# Nanobody Design Against a DUF1488 Family Protein

The target is a DUF1488 family protein from Pseudomonadota: MAPWPCDGGLCFTVYVDGVRVTAHATAATLQLHFDAPNPGDAALARAFYAHIERLQVEAVARYRLHPNAERKVHVTGLPMT

The starting nanobody, numbered sequentially along its chain: QVQLQESGGGLVQAGGSLRLSCAASGSDFRIDKMGWYRQAPGKEREQVAGIKSDGTINYADSVKGRFTISRDNDTVYLQMNSLKPEDTAVYYCAARVRLPSLGGPLFGYWGQGTQVTVSS

Predicted complex (target, then binder):
């Protein structure tokens, strides 16, 4: 699915163990950790597609650690410890 | 940036008709697909109809034969006939665009939604 703008960043869908989960990455996260050169929609979308596997893997891993009723997860680009 | 503006929702008696419109605006984008989704209280958002830039059209089974999607430039329409109380929902316009228009990646946009209420 294509990503969309949301909450000062970008949202995208992942499936975690059959559950549809909405992942969110801030514009700052995408700039700092995923090579977006600016916070414009085109730059964020390009960063998403350039790093789609990293973003999806992190979203799935973070949701598995803390499942929730809202079925949402925040991606930070930082190591999980 | 792309903005979607819906209009045409309202209250109608069962068997009636409504026509929804959604205009996409912004700079340096190209529409890949436009469509309509709906969300009734307590239910998940579902696709109602979609139209691709190549003219390919799809409908949800629940609306086939009653609803017609069409597109004129960056505006999409949904003609809703033979409305049923089960069609009551917030209807959302959605667009998948290339941004920027030439060679850009796909990016999605949603409208704010328009209420459709079908009374028995």
């Amino acid at each position: 699915m294509a990503p969309w703008p949301c909450d000062g960043g970008l949202c995208f869908t992942v499936y975690v163990d059959g559950v549809r989960v909405t992942a969110h990455a801030t514009a700052a996260t995408l700039q700092l950790h995923f090579d977006a050169p600016n916070p414009g929609d085109a730059a964020l979308a390009r960063a998403f597609y350039a790093h789609i596997e990293r973003l999806q893997v992190e979203a799935v891993a973070r949701y598995r650690l803390h499942p929730n009723a809202e079925r949402k997860v925040h991606v930070t680009g930082l190591p999980m410890t | 940036q792309v903005q979607l503006q819906e209009s045409g929702g309202g209250l109608v008696q069962a068997g009636g008709s409504l026509r929804l419109s959604c205009a996409a605006s912004g700079s340096d984008f190209r529409i890949d697909k436009m469509g309509w989704y709906r969300q009734a209280p307590g239910k998940e958002r579902e696709q109602v109809a979609g139209i691709k830039s190549d003219g390919t059209i799809n409908y949800a089974d629940s609306v086939k034969g009653r609803f017609t999607i069409s597109r004129d430039n960056d505006t999409v329409y949904l003609q809703m006939n033979s409305l049923k109380p089960e069609d009551t929902a917030v209807y959302y316009c959605a667009a998948r665009v290339r941004l920027p228009s030439l060679g850009g990646p796909l990016f999605g946009y949603w409208g704010q939604g328009t209420q459709v209420t079908v009374s028995s």

All structures and binding outcomes here are computational predictions rather than measurements.

## Trial 1: P100L, L106M, F107Y

The binder's CDR3 receives P100L, L106M and F107Y, and ranks worse than the starting design. Originally, P100 grazes target A42 and R46, L106's backbone hydrogen-bonds to target Y49, and F107 lies against target P3, W4, P5, L10, D41 and A45. The variant has no reliable pose. Tyrosine's hydroxyl may suit that largely nonpolar patch poorly.

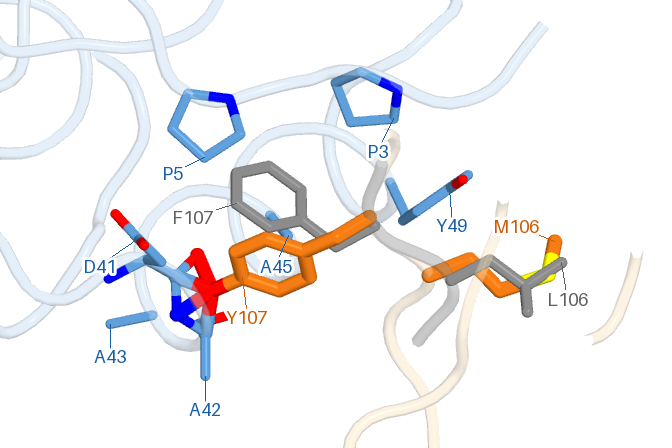
F107Y and L106M near target P3, P5, D41 and Y49, with old side chains gray, new ones orange and target residues blue. Here and below, any dashes link polar atoms that lie close in one sampled model; the description keeps to bonds found in a majority of the models.

## Trial 2: P105W, F107L

Together, P105W and F107L outperform the starting design in silico and give the new running best. W105 retains proline's packing against target R46 and Y49, offering them a broad ring, but loses A45. The smaller L107 keeps target P3, P5, D41 and A45 while releasing W4 and L10.

Elsewhere, binder Q1 meets target D41, binder L102 reaches target A42, and binder S101 gains a backbone hydrogen bond to target R46. The loop may settle more favorably, although neither edit is isolated.

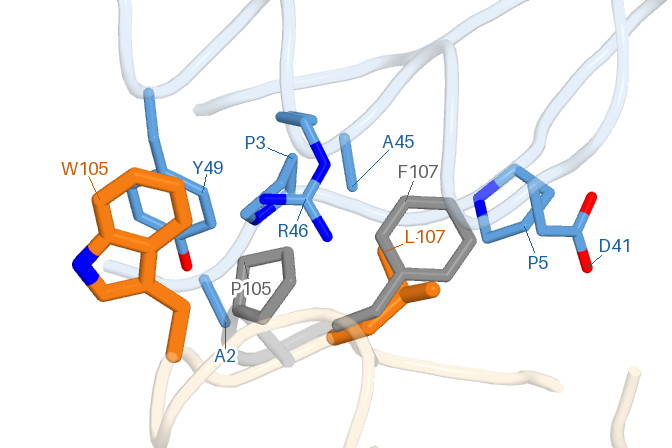
F107L and P105W with target P3, P5, D41, A45, R46 and Y49.

## Trial 3: S101L, L106G

With S101L and L106G, the design ranks far worse, and no dependable pose emerges. Both original residues bond through their backbones, S101 to target R46 and L106 to target Y49. Added bulk at 101 or flexibility at 106 could unsettle that geometry.

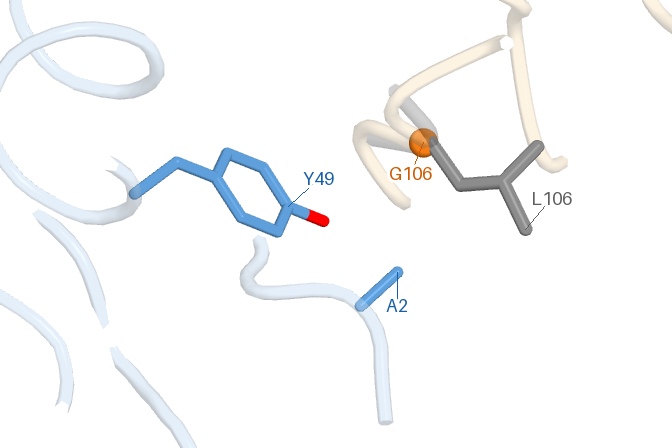
L106G beside target A2 and Y49.

## Trial 4: S101L, L102V

Pairing S101L with L102V is predicted to be very harmful, leaving the complex unresolved. Binder L102 normally spans target A42, A45 and R46, which shorter valine may not manage. S101L recurs, however, and could account for the decline.

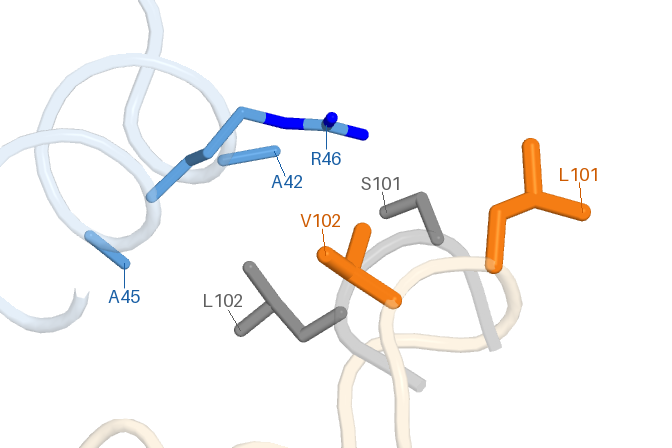
L102V and S101L near target A42, A45 and R46.

## Trial 5: L106M, L107Y

The L106M and L107Y variant underperforms badly in silico and cannot be placed confidently. Tyrosine brings a bulky, polar-tipped ring where leucine fits against target P3, P5, D41 and A45. As in trial 1, its effect is inseparable from that of methionine at the position bonding to target Y49.

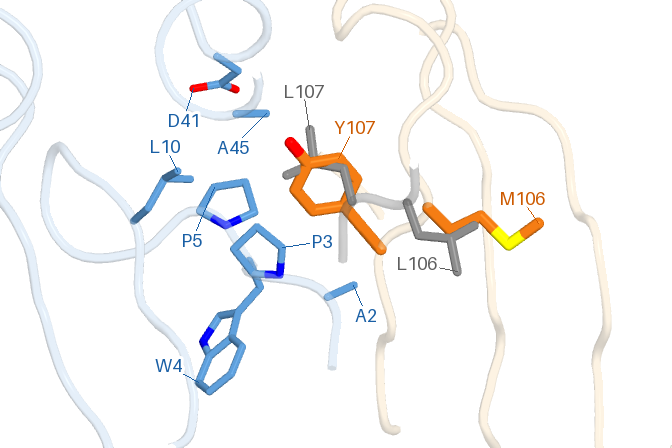
L107Y and L106M near target A2, P3, P5, L10, D41 and A45.

## Trial 6: S101F, L107M

S101F with L107M ranks worse than the running best. F101 only brushes target R46, without the backbone hydrogen bond, and M107 trades target A45 for L10. Binder L99 picks up target D41, but binder R96 leaves target A2 and binder L102 leaves A42 and A45. Looser packing on the target helix plausibly contributes.

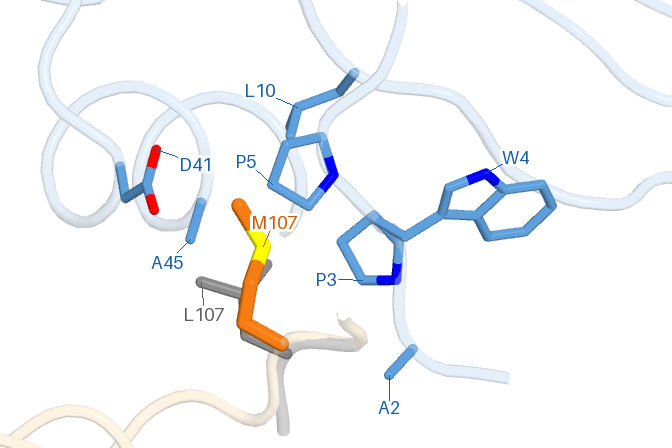
L107M among target P3, P5, L10, D41 and A45.

## Trial 7: L102F, Y109E

A large drop in rank follows L102F and Y109E, with no trustworthy pose. Binder Y109 had packed against target P5 and D41 and hydrogen-bonded to D41, whose negative charge could repel glutamate. Phenylalanine may also crowd leucine's place on target A42, A45 and R46.

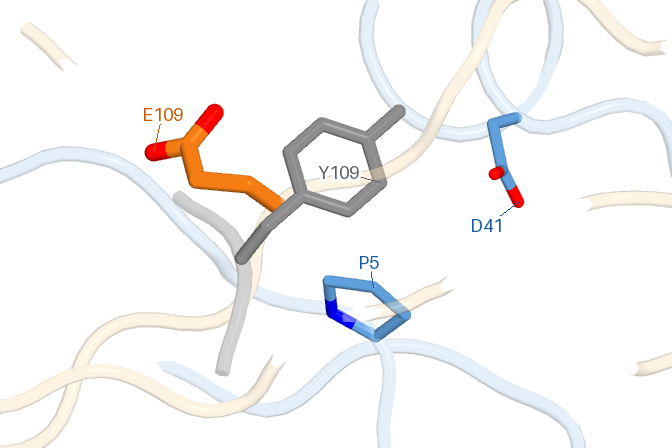
Y109E beside target P5 and D41.

## Trial 8: L106R, Y109Q

Introducing L106R and Y109Q is predicted to be strongly harmful, and the binder's placement becomes uncertain. Glutamine is neutral but lacks the ring that covers target P5, so repulsion may not be the only concern at 109. Arginine meanwhile adds charge where the backbone bonds to target Y49.

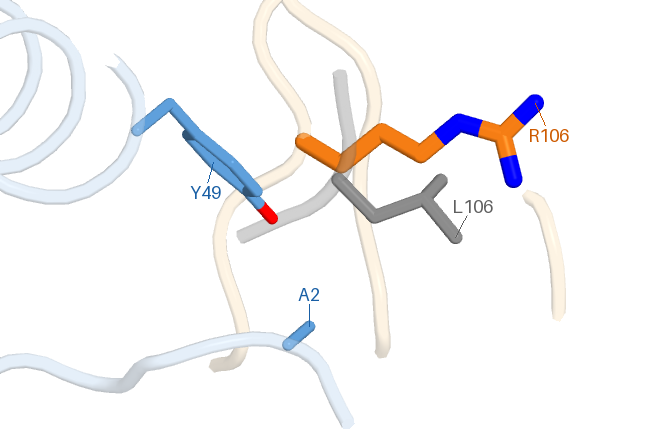
L106R near target A2 and Y49, with the variant laid onto the earlier design's pose.

## Trial 9: S101D, Y109D

The edits S101D and Y109D rank far worse and yield no credible pose. Aspartate at 101 might seem to complement target R46, but the existing bond uses the binder's backbone. Any benefit could also be masked by losing Y109's ring and placing an acid near target D41.

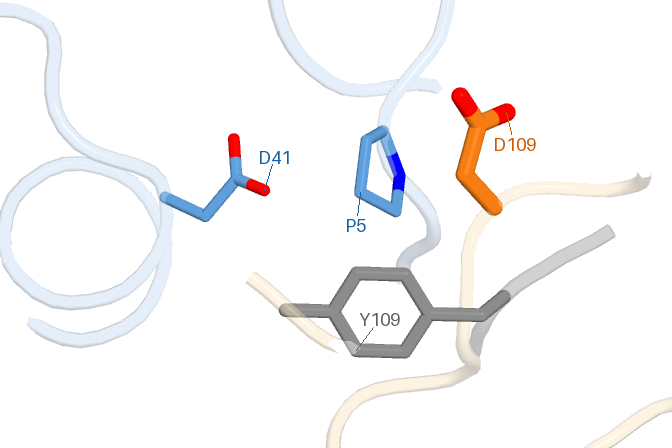
Y109D with target P5 and D41.

## Trial 10: L99F, L106I

Combining L99F and L106I underperforms by a wide margin in silico, without a reliable pose. Binder L99 only skims target A42, and L106 bonds to target Y49 through its backbone. These contacts do not explain so large a response to edits that remain hydrophobic.

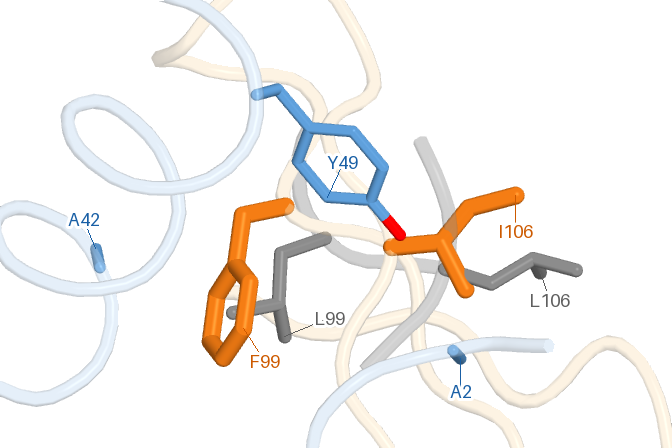
L106I and L99F near target A2, A42 and Y49.

## Trial 11: R30S, K52L, G104P

With R30S in CDR1, K52L in CDR2 and G104P in CDR3, the design ranks far better and becomes the running best. None of these positions touches the target consistently before or after, so contacts offer no explanation. Proline may stiffen CDR3, or shedding positive charge may help.

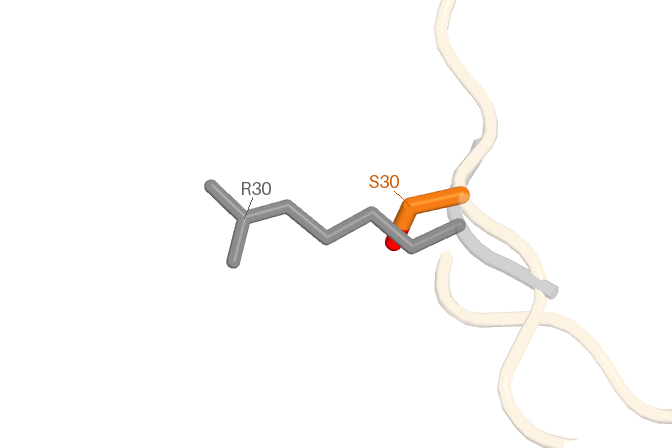
R30S, with no target residue close enough to be drawn.

## Trial 12: L102A, G108E

L102A and G108E are jointly predicted to be harmful. Binder A102 keeps target A42 but no longer reaches A45 or R46, while E108 preserves the backbone-to-backbone hydrogen bond with target P3. Binder L99 gains target D41, but binder R96 and L107 lose target A2 and P3, respectively. Reduced packing is a plausible cause.

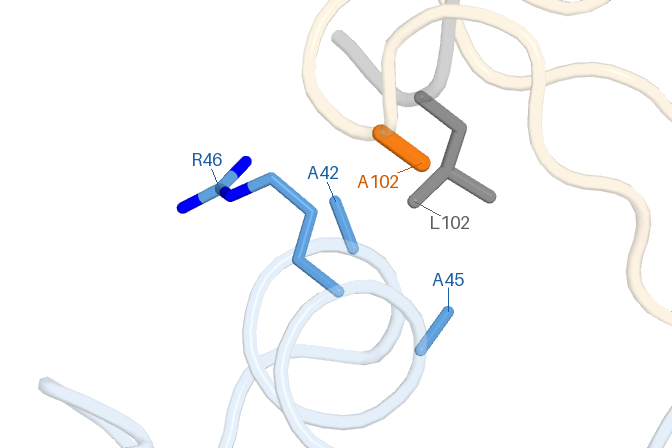
L102A facing target A42, A45 and R46.

## Trial 13: R96L, L107I

The CDR3 edits R96L and L107I outperform the running best in silico and are carried forward. L96 barely reaches target A2, where arginine had packed, and I107 keeps target P5, D41 and A45 but releases P3. Contacts shrink, so they do not explain the gain. Isoleucine's branching near the backbone might steady the loop.

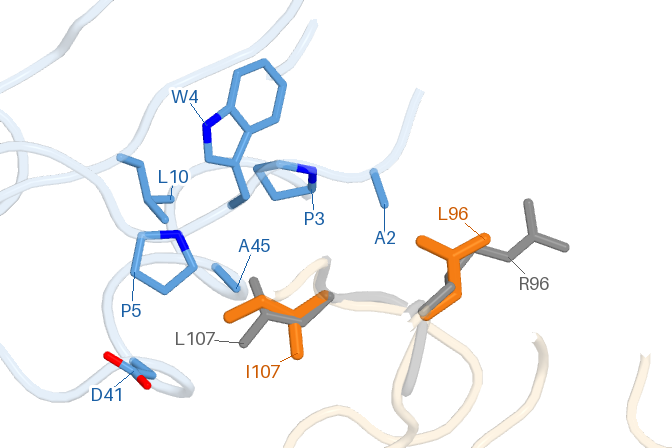
L107I and R96L near target A2, P3, P5, D41 and A45.

## Trial 14: W105I, I107E

After W105I and I107E, the design ranks far worse and has no convincing pose. Binder position 105 loses the ring that rests on target Y49. Position 107 puts a negative charge on the patch formed by target P5, D41 and A45, probably an unfavorable setting for an acid.

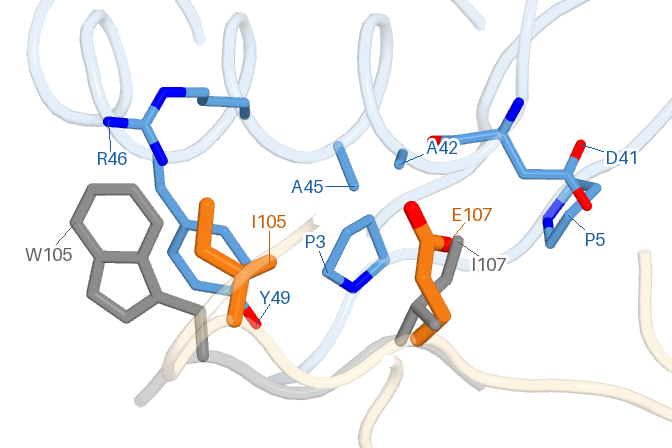
I107E and W105I near target P5, D41, A45 and Y49, with the variant laid onto the earlier design's pose.

## Trial 15: L99M, I107V, Y109H

The set L99M, I107V and Y109H is predicted to be very harmful, with no secure placement on the target. Methionine replaces a leucine lying against target A42. Valine may underfill the patch at target P5, D41 and A45, and histidine may not reproduce tyrosine's hydrogen bond to D41.

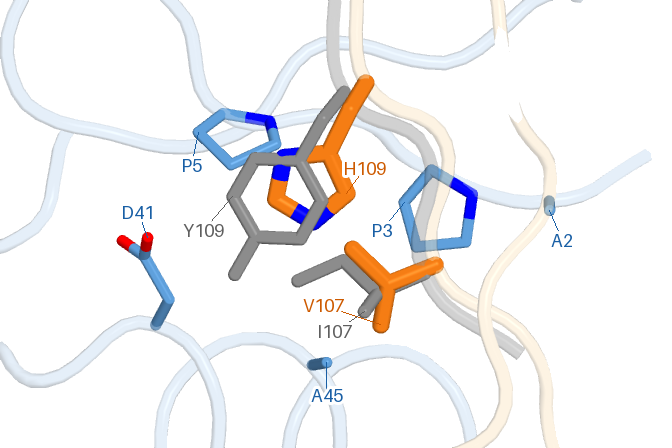
I107V and Y109H near target P3, P5, D41 and A45.

## Trial 16: S101G, L106V

The S101G and L106V variant ranks better and becomes the running best. G101 and V106 keep their backbone hydrogen bonds to target R46 and Y49, and binder L99 gains packing on target D41. Glycine fits an apparent preference for small residues at 101. The contacts do not show why valine is accommodated at 106 when the isoleucine variant fared poorly.

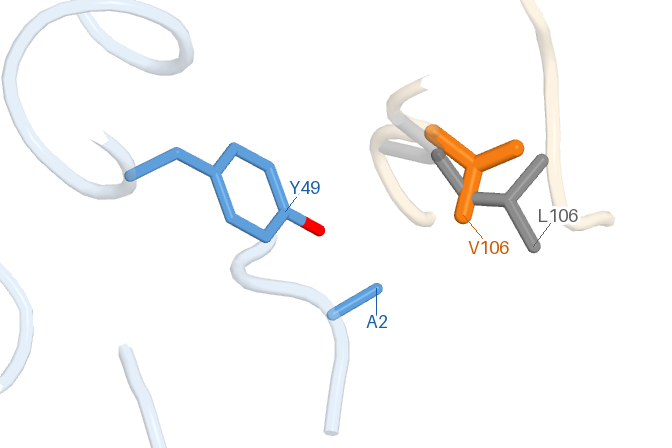
L106V beside target A2 and Y49.

## What the target asks of a binder

The overall best design comes from trial 16 and ranks far better than the start, with a confidently modelled interface. It carries R30S, K52L, R96L, S101G, G104P, P105W, L106V and F107I.

Its sequence is: QVQLQESGGGLVQAGGSLRLSCAASGSDFSIDKMGWYRQAPGKEREQVAGILSDGTINYADSVKGRFTISRDNDTVYLQMNSLKPEDTAVYYCAALVRLPGLGPWVIGYWGQGTQVTVSS

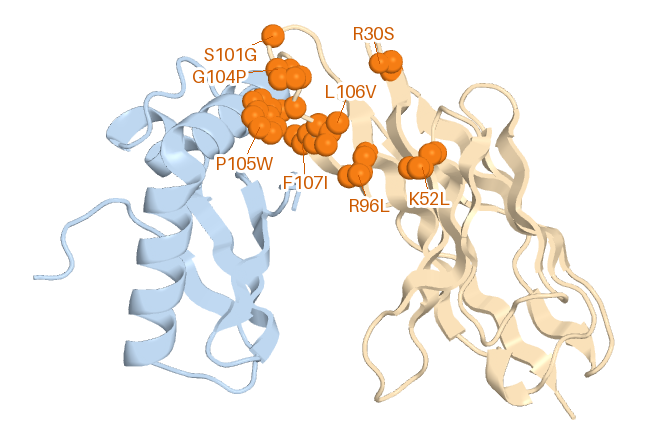
The final complex, with the target pale blue, the binder pale orange and side chains that differ from the start as orange spheres.

The predictions favor a largely hydrophobic CDR3 covering the target's D41–Y49 helix and A2–P5 loop. Binder I107 bridges the two, with leucine also serving there. Binder L99 and L102 pack along the helix, W105 rests on target Y49, and Y109 covers target P5 while hydrogen-bonding to D41. From the framework, Q1 contacts target D41, W110 packs against target W4, and E44 forms a salt bridge with target R71.

Backbone hydrogen bonds join binder 101, 106 and 108 to target R46, Y49 and P3, respectively. The better-ranked designs have glycine or serine at 101, valine or leucine at 106, and glycine at 108. The noncontacting S30, L52 and P104 are favored as a group.

The predictions discourage bulk or an acid at binder 101, tyrosine or glutamate at 107, and replacing L102 or Y109. Because every trial combines edits, these preferences remain inferences about individual positions.